# Reshaping a helical minibinder against a GntR-type protein

The starting design was a 64-residue minibinder whose two helices lay against the largely helical C-terminal region of its target, an HTH gntR-type domain-containing protein from a Synergistaceae bacterium. All structures and outcomes here were predicted computationally, and none was checked by experiment.

Target sequence: MTSPGAATVRRRVLSDDVVEHLIDMILNGTFQPGEKIVELQAAKALDVSQATVREALRELEAQGFLESRPFRGTYVRKFTLEGLEDYFRTRTELEVLAVRWSAESAFSKMDGTYLKECLFNMRRFVDEQDHVAFRKKDMEFHRAIVQGSGSDSLAAAWSALNHSYWAYFGLHFEQAQYNLRDQLEKHRVIYDILFSGDSNMFMRAITAHYVDIGVIVESLH

Starting design: SERRKKVIEKARETQRSNFKEIKEILREKLKNGGINEELAERIIKALDKMIEKYENFLDKLEKK

On the binder's first helix, Phe19, Ile22, Ile25 and Leu26 covered a patch around target Met201 and Ala208. The second helix set Ile43 against target Ile193 and Leu58 against target Val215. Salt bridges surrounded these contacts. Throughout, residues numbered up to 64 are the binder's, and higher numbers are the target's. Each mutant was built on and compared with the best design so far, called the working design.

## 1. N18S and E21Y

Asn18 rested on target Ala208, and Glu21 formed a salt bridge with Arg204. Substituting both left predicted affinity about level, so the starting design stayed. Ser18 touched Arg204, and Tyr21 lay against Asn200 and Arg204; ring packing may have offset the lost charge pair.

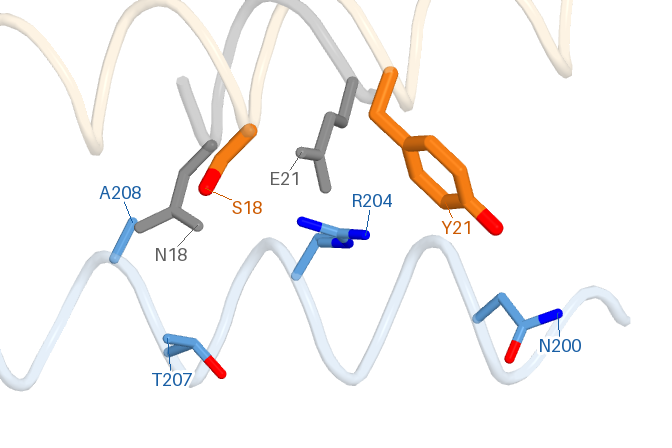
E21Y and N18S near target Asn200, Arg204 and Ala208, with old side chains gray, new ones orange and target residues blue. Dashes in these pictures mark polar contacts in a single prediction; a bond that most other predictions lack is treated as absent in the text.

## 2. Y54F and K60R

On the second helix, Tyr54 leaned on target Gln177, while Lys60 had no lasting contact. The modelled interface improved, and this mutant became the working design.

Phe54 settled against Val211, Asp212 and Val215, and Arg60 hydrogen-bonded to Gln177. Binder Gln15 also gained a hydrogen bond to Asp212. Losing its hydroxyl plausibly suited the ring to the nonpolar valines, although neither substitution was tested alone.

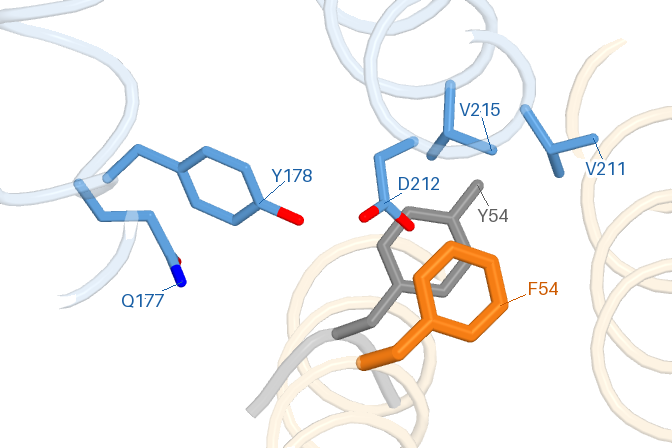
Y54F among target Gln177, Tyr178, Val211, Asp212 and Val215.

## 3. N18L and R42T

Asn18 now hydrogen-bonded to target Arg204 and touched Ala208; Arg42 paired with Asp192. The calculation showed no clear preference, and neither substitution was kept. Leu18 spanned Arg204, Thr207 and Ala208, but Thr42 scarcely reached Asp192. Extra packing may have balanced the missing salt bridge.

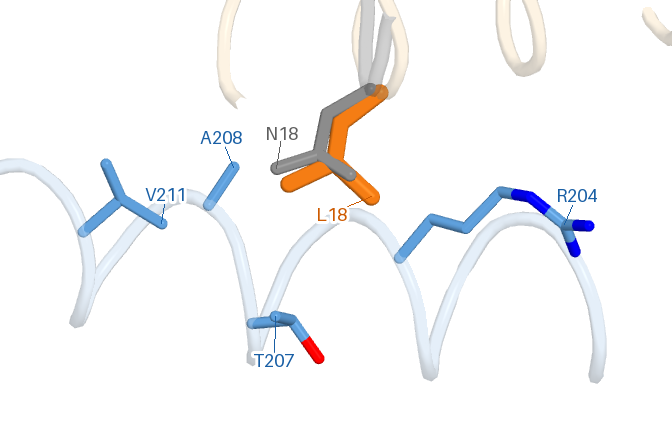
N18L beside target Arg204, Thr207, Ala208 and Val211.

## 4. N18R, I43L, L47I and R60L

Asn18 contacted target Arg204 and Ala208, Ile43 sat on Asp192 and Ile193, Leu47 grazed Val189, and Arg60 bonded to Gln177. Predicted affinity fell. Arg18 touched only Thr207, Leu43 added Val189, Ile47 lost contact, and Leu60 could not hydrogen-bond through its side chain. A positive charge near Arg204 was one possible cost among several.

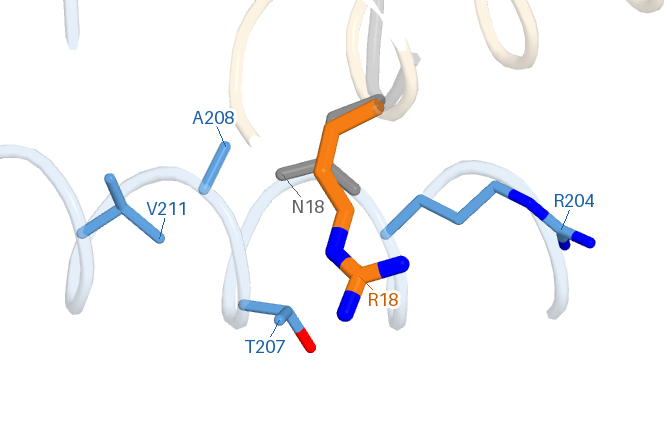
N18R with target Arg204, Thr207, Ala208 and Val211.

## 5. Q15K and R60K

Gln15 hydrogen-bonded to target Asp212 and the Ala208 backbone while resting on Ala208 and Val211. Arg60 engaged Gln177. The double lysine mutant was expected to be a weaker binder.

Lys15 kept the backbone bond and formed a salt bridge with Asp212 but lost its packing, and Lys60 only brushed Gln177. The contacts did not reveal which substitution was responsible.

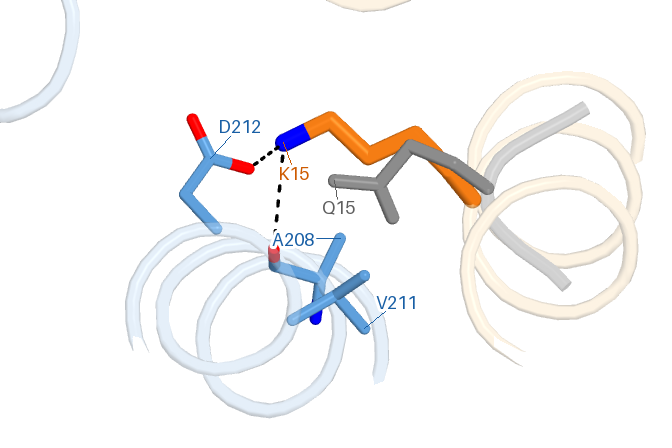
Q15K facing target Ala208, Val211 and Asp212.

## 6. I22L, L39A, R42E and M50L

Ile22 nestled among target Ile193, Met201, Arg204 and Ala205. Leu39 touched Asp192 and Ser196, Arg42 paired with Asp192, and Met50 covered Lys186 and Val189. The modelled interface deteriorated.

Leu22 retained only Met201 and Arg204, Ala39 and Glu42 lost contact, and Leu50 shifted toward Glu185. Altered branching at position 22 may have loosened the fit, and an acid at 42 probably suited Asp192 poorly.

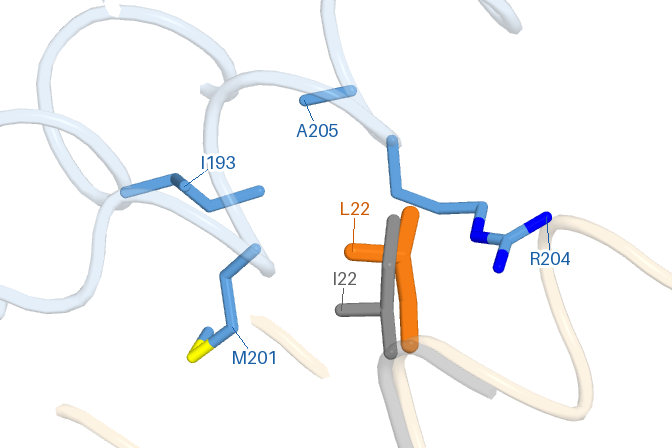
I22L amid target Ile193, Met201, Arg204 and Ala205.

## 7. Q15Y, I25Y, M50Q and L58M

Gln15 bonded to target Ala208 and Asp212, while Ile25 lay on Met201, Met50 on Lys186 and Val189, and Leu58 on Val215. Predicted affinity fell sharply.

Tyr15 touched Val211 without either hydrogen bond, and Gln50 lost Val189, though Met58 kept Val215. Tyr25 reached Gly197, but neighboring Leu26 came off Met201. Bulky rings may have disturbed the seating of the first helix.

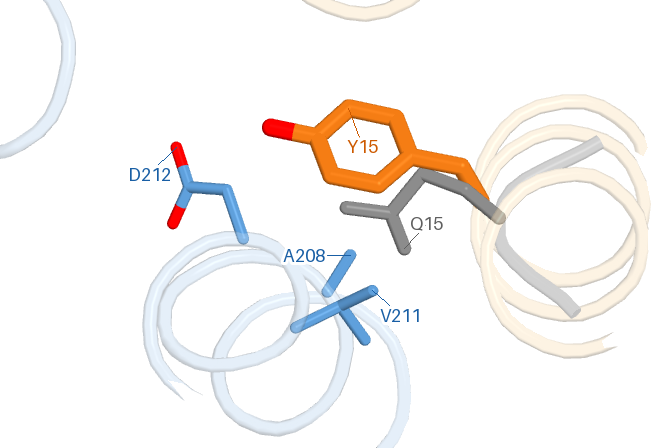
Q15Y next to target Ala208, Val211 and Asp212.

## 8. T14Q, N18W, E21Y and I22Y

Thr14 skimmed target Val211, Asn18 and Glu21 met Arg204, and Ile22 occupied the patch around Ile193 and Met201. The calculation strongly disfavored this mutant and could not place it reliably on the target. New contacts were therefore unknown, but three clustered aromatic side chains may have overcrowded this face.

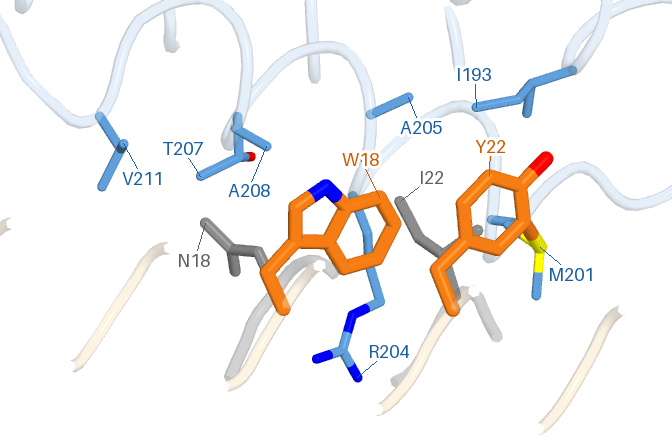
N18W and I22Y with target Ile193, Met201, Arg204 and Ala208.

## 9. V7I, Q15M, E21N and F57L

Val7 touched target Glu218, Gln15 bonded to Ala208 and Asp212, Glu21 met Arg204, and Phe57 covered Gln177, Val215 and Ile216. Together, the substitutions were expected to reduce affinity.

Ile7 and Asn21 kept their partners, but Met15 made no hydrogen bonds and Leu57 made only glancing contacts. Lost polar bonding and the missing ring were both plausible causes.

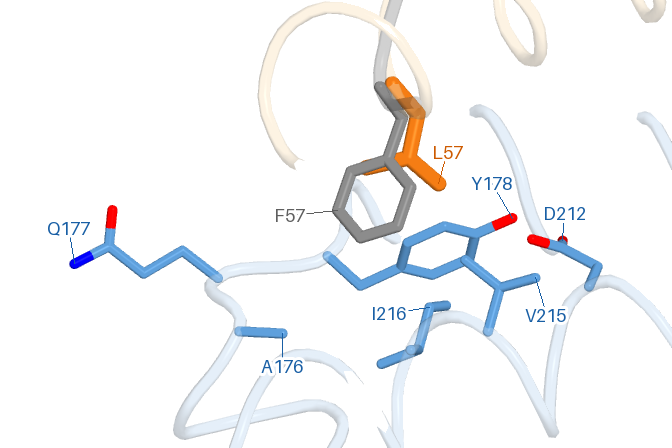
F57L near target Gln177, Tyr178, Asp212, Val215 and Ile216.

## 10. T14Y, N18W, A46K and L47W

Thr14 lightly touched target Val211, Asn18 contacted Arg204 and Ala208, and Ala46 and Leu47 grazed Val189. This mutant was expected to be a much weaker binder, and no dependable arrangement of the complex emerged. Crowding was again a reasonable guess, since a light contact need not mean there is room for a ring.

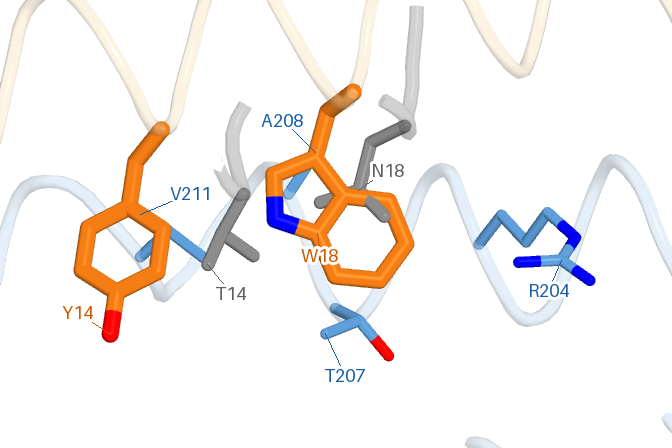
N18W and T14Y with target Arg204, Thr207, Ala208 and Val211.

## 11. L39K and R60N

Leu39 rested on target Asp192 and Ser196, and Arg60 bonded to Gln177. Predicted affinity hardly moved, leaving mutant 2 as the working design. Lys39 kept Asp192, while Asn60 had no stable partner, suggesting that the Gln177 hydrogen bond was dispensable.

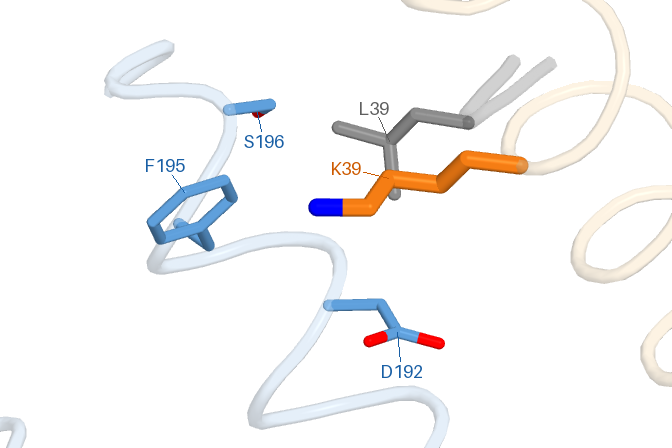
L39K beside target Asp192, Phe195 and Ser196.

## 12. E9K, F19Y, N36D and M50I

Glu9 and the loop residue Asn36 had no persistent target contacts; Phe19 touched Ala208, and Met50 touched Lys186 and Val189. The modelled interface was about as good as before, and the mutant was set aside. Tyr19 and Ile50 kept the same partners while Lys9 and Asp36 found none, which probably explained the tie.

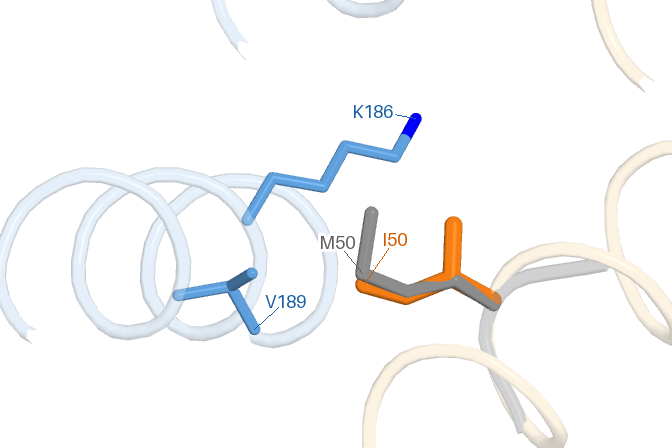
M50I against target Lys186 and Val189.

## 13. Q15K, N18L, A46R and M50I

Gln15 hydrogen-bonded to target Ala208 and Asp212, and Asn18 to Arg204. Ala46 just reached Val189, and Met50 lay on Lys186 and Val189. Predicted affinity rose, and all four substitutions entered the working design.

Lys15 paired with Asp212 while keeping both its backbone bond and its packing at Ala208. Leu18 covered Arg204, Thr207 and Ala208. Arg46 formed salt bridges with Glu185 and Asp192, despite the nearby positive Arg188, and Ile50 preserved the methionine's contacts.

Q15K, N18L and M50I had each appeared in mutants that brought no gain. Either they worked better together or Arg46 added something; this comparison could not separate the two.

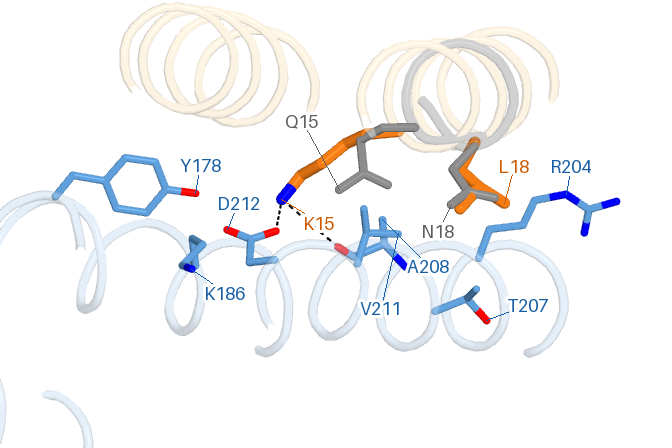
Q15K and N18L with target Arg204, Thr207, Ala208, Val211 and Asp212.

## 14. T14I, S17T, L18N and R46G

Thr14 brushed target Val211, Ser17 had no regular partner, Leu18 covered the Ala208 patch, and Arg46 bridged Glu185 and Asp192. The calculation rated the mutant about equal, so mutant 13 stayed.

Ile14 and Lys15 now pressed against Val211, Thr17 remained free, and Asn18 bonded to Arg204. Gly46 lost both salt bridges. Perhaps the new packing compensated, or those bridges were worth less than they appeared.

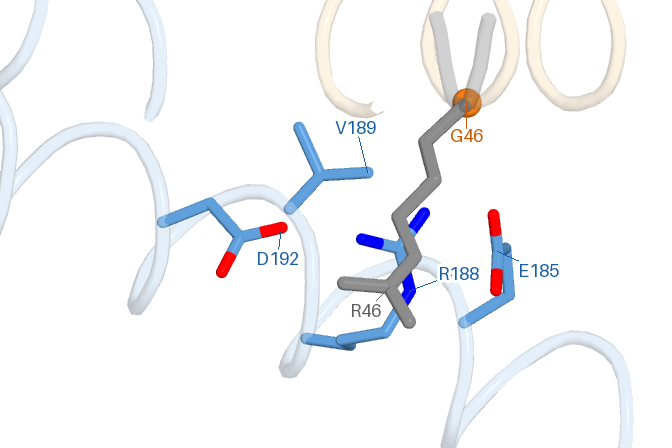
R46G opposite target Glu185, Arg188, Val189 and Asp192.

## 15. R3H, R4D, I43F and R46N

Arg3 paired with target Glu218, which Arg4 only grazed. Ile43 sat on Asp192 and Ile193, and Arg46 bridged Glu185 and Asp192. Predicted affinity dropped steeply, and the binder's position became too uncertain to assign contacts. Removing three arginines and adding an acid likely mismatched this acidic surface, and Phe43 may have been too bulky.

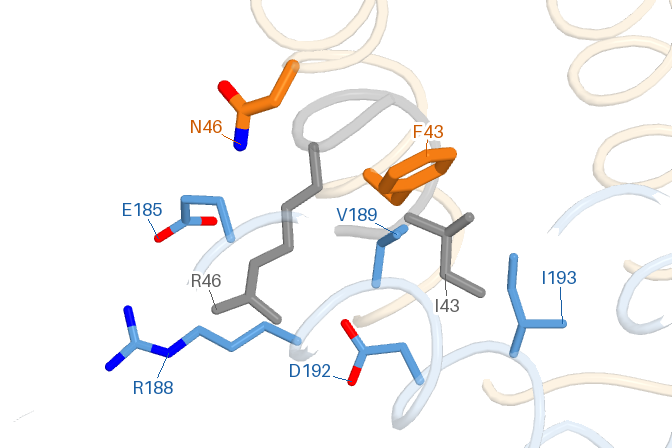
R46N and I43F, overlaid on the working design's pose, near target Glu185, Val189, Asp192 and Ile193.

## 16. I25M and K29Y

Ile25 contacted target Asn200, Met201 and Arg204, while Lys29 touched Met201 and formed a salt bridge with Asp198. Expected affinity was essentially unchanged, and the working design was retained. Met25 kept the same neighbors, and Tyr29 hydrogen-bonded to Asp198, apparently a fair exchange for the charge pair.

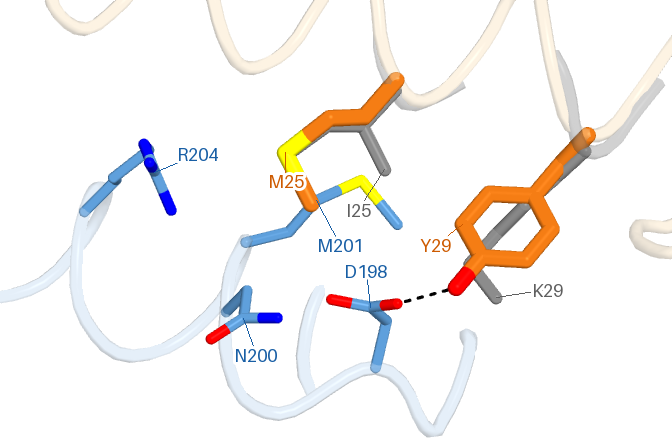
I25M and K29Y beside target Asp198, Asn200, Met201 and Arg204.

## What this target wants from a binder

The best design was mutant 13, carrying Q15K, N18L, A46R, M50I, Y54F and K60R. Its interface was modelled with confidence, and it was expected to be a far stronger binder than the starting design.

Final design: SERRKKVIEKARETKRSLFKEIKEILREKLKNGGINEELAERIIKRLDKIIEKFENFLDRLEKK

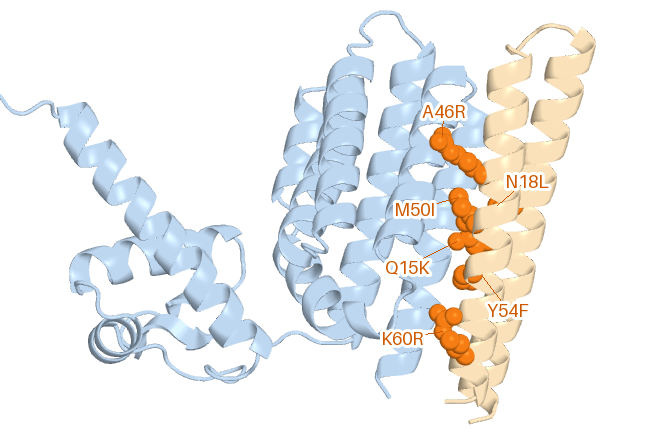
The final complex, with the target pale blue, the binder pale orange and side chains that differ from the start as orange spheres.

The predictions favored a center of medium-sized aliphatic side chains: binder Ile22 and Ile25 around target Met201, Ile43 on Ile193, and Leu47 and Ile50 on Val189. Position 18 accepted leucine or asparagine, and positions 25 and 50 also accepted methionine. Phenylalanines at 54 and 57 completed the best design, facing the region from target Asp212 to Ile216.

Around this center, the predictions favored a hydrogen-bond donor, glutamine or lysine, at position 15, and positive side chains facing target Glu185, Asp192, Asp198 and Glu218. Individual polar contacts from positions 21, 29, 42, 46 and 60 appeared replaceable.

Disfavored combinations put large rings at 15, 18, 22, 43 or 47, shrank Phe57, or removed several positive charges at once. Because every mutant combined substitutions, these preferences for single positions remained inferences.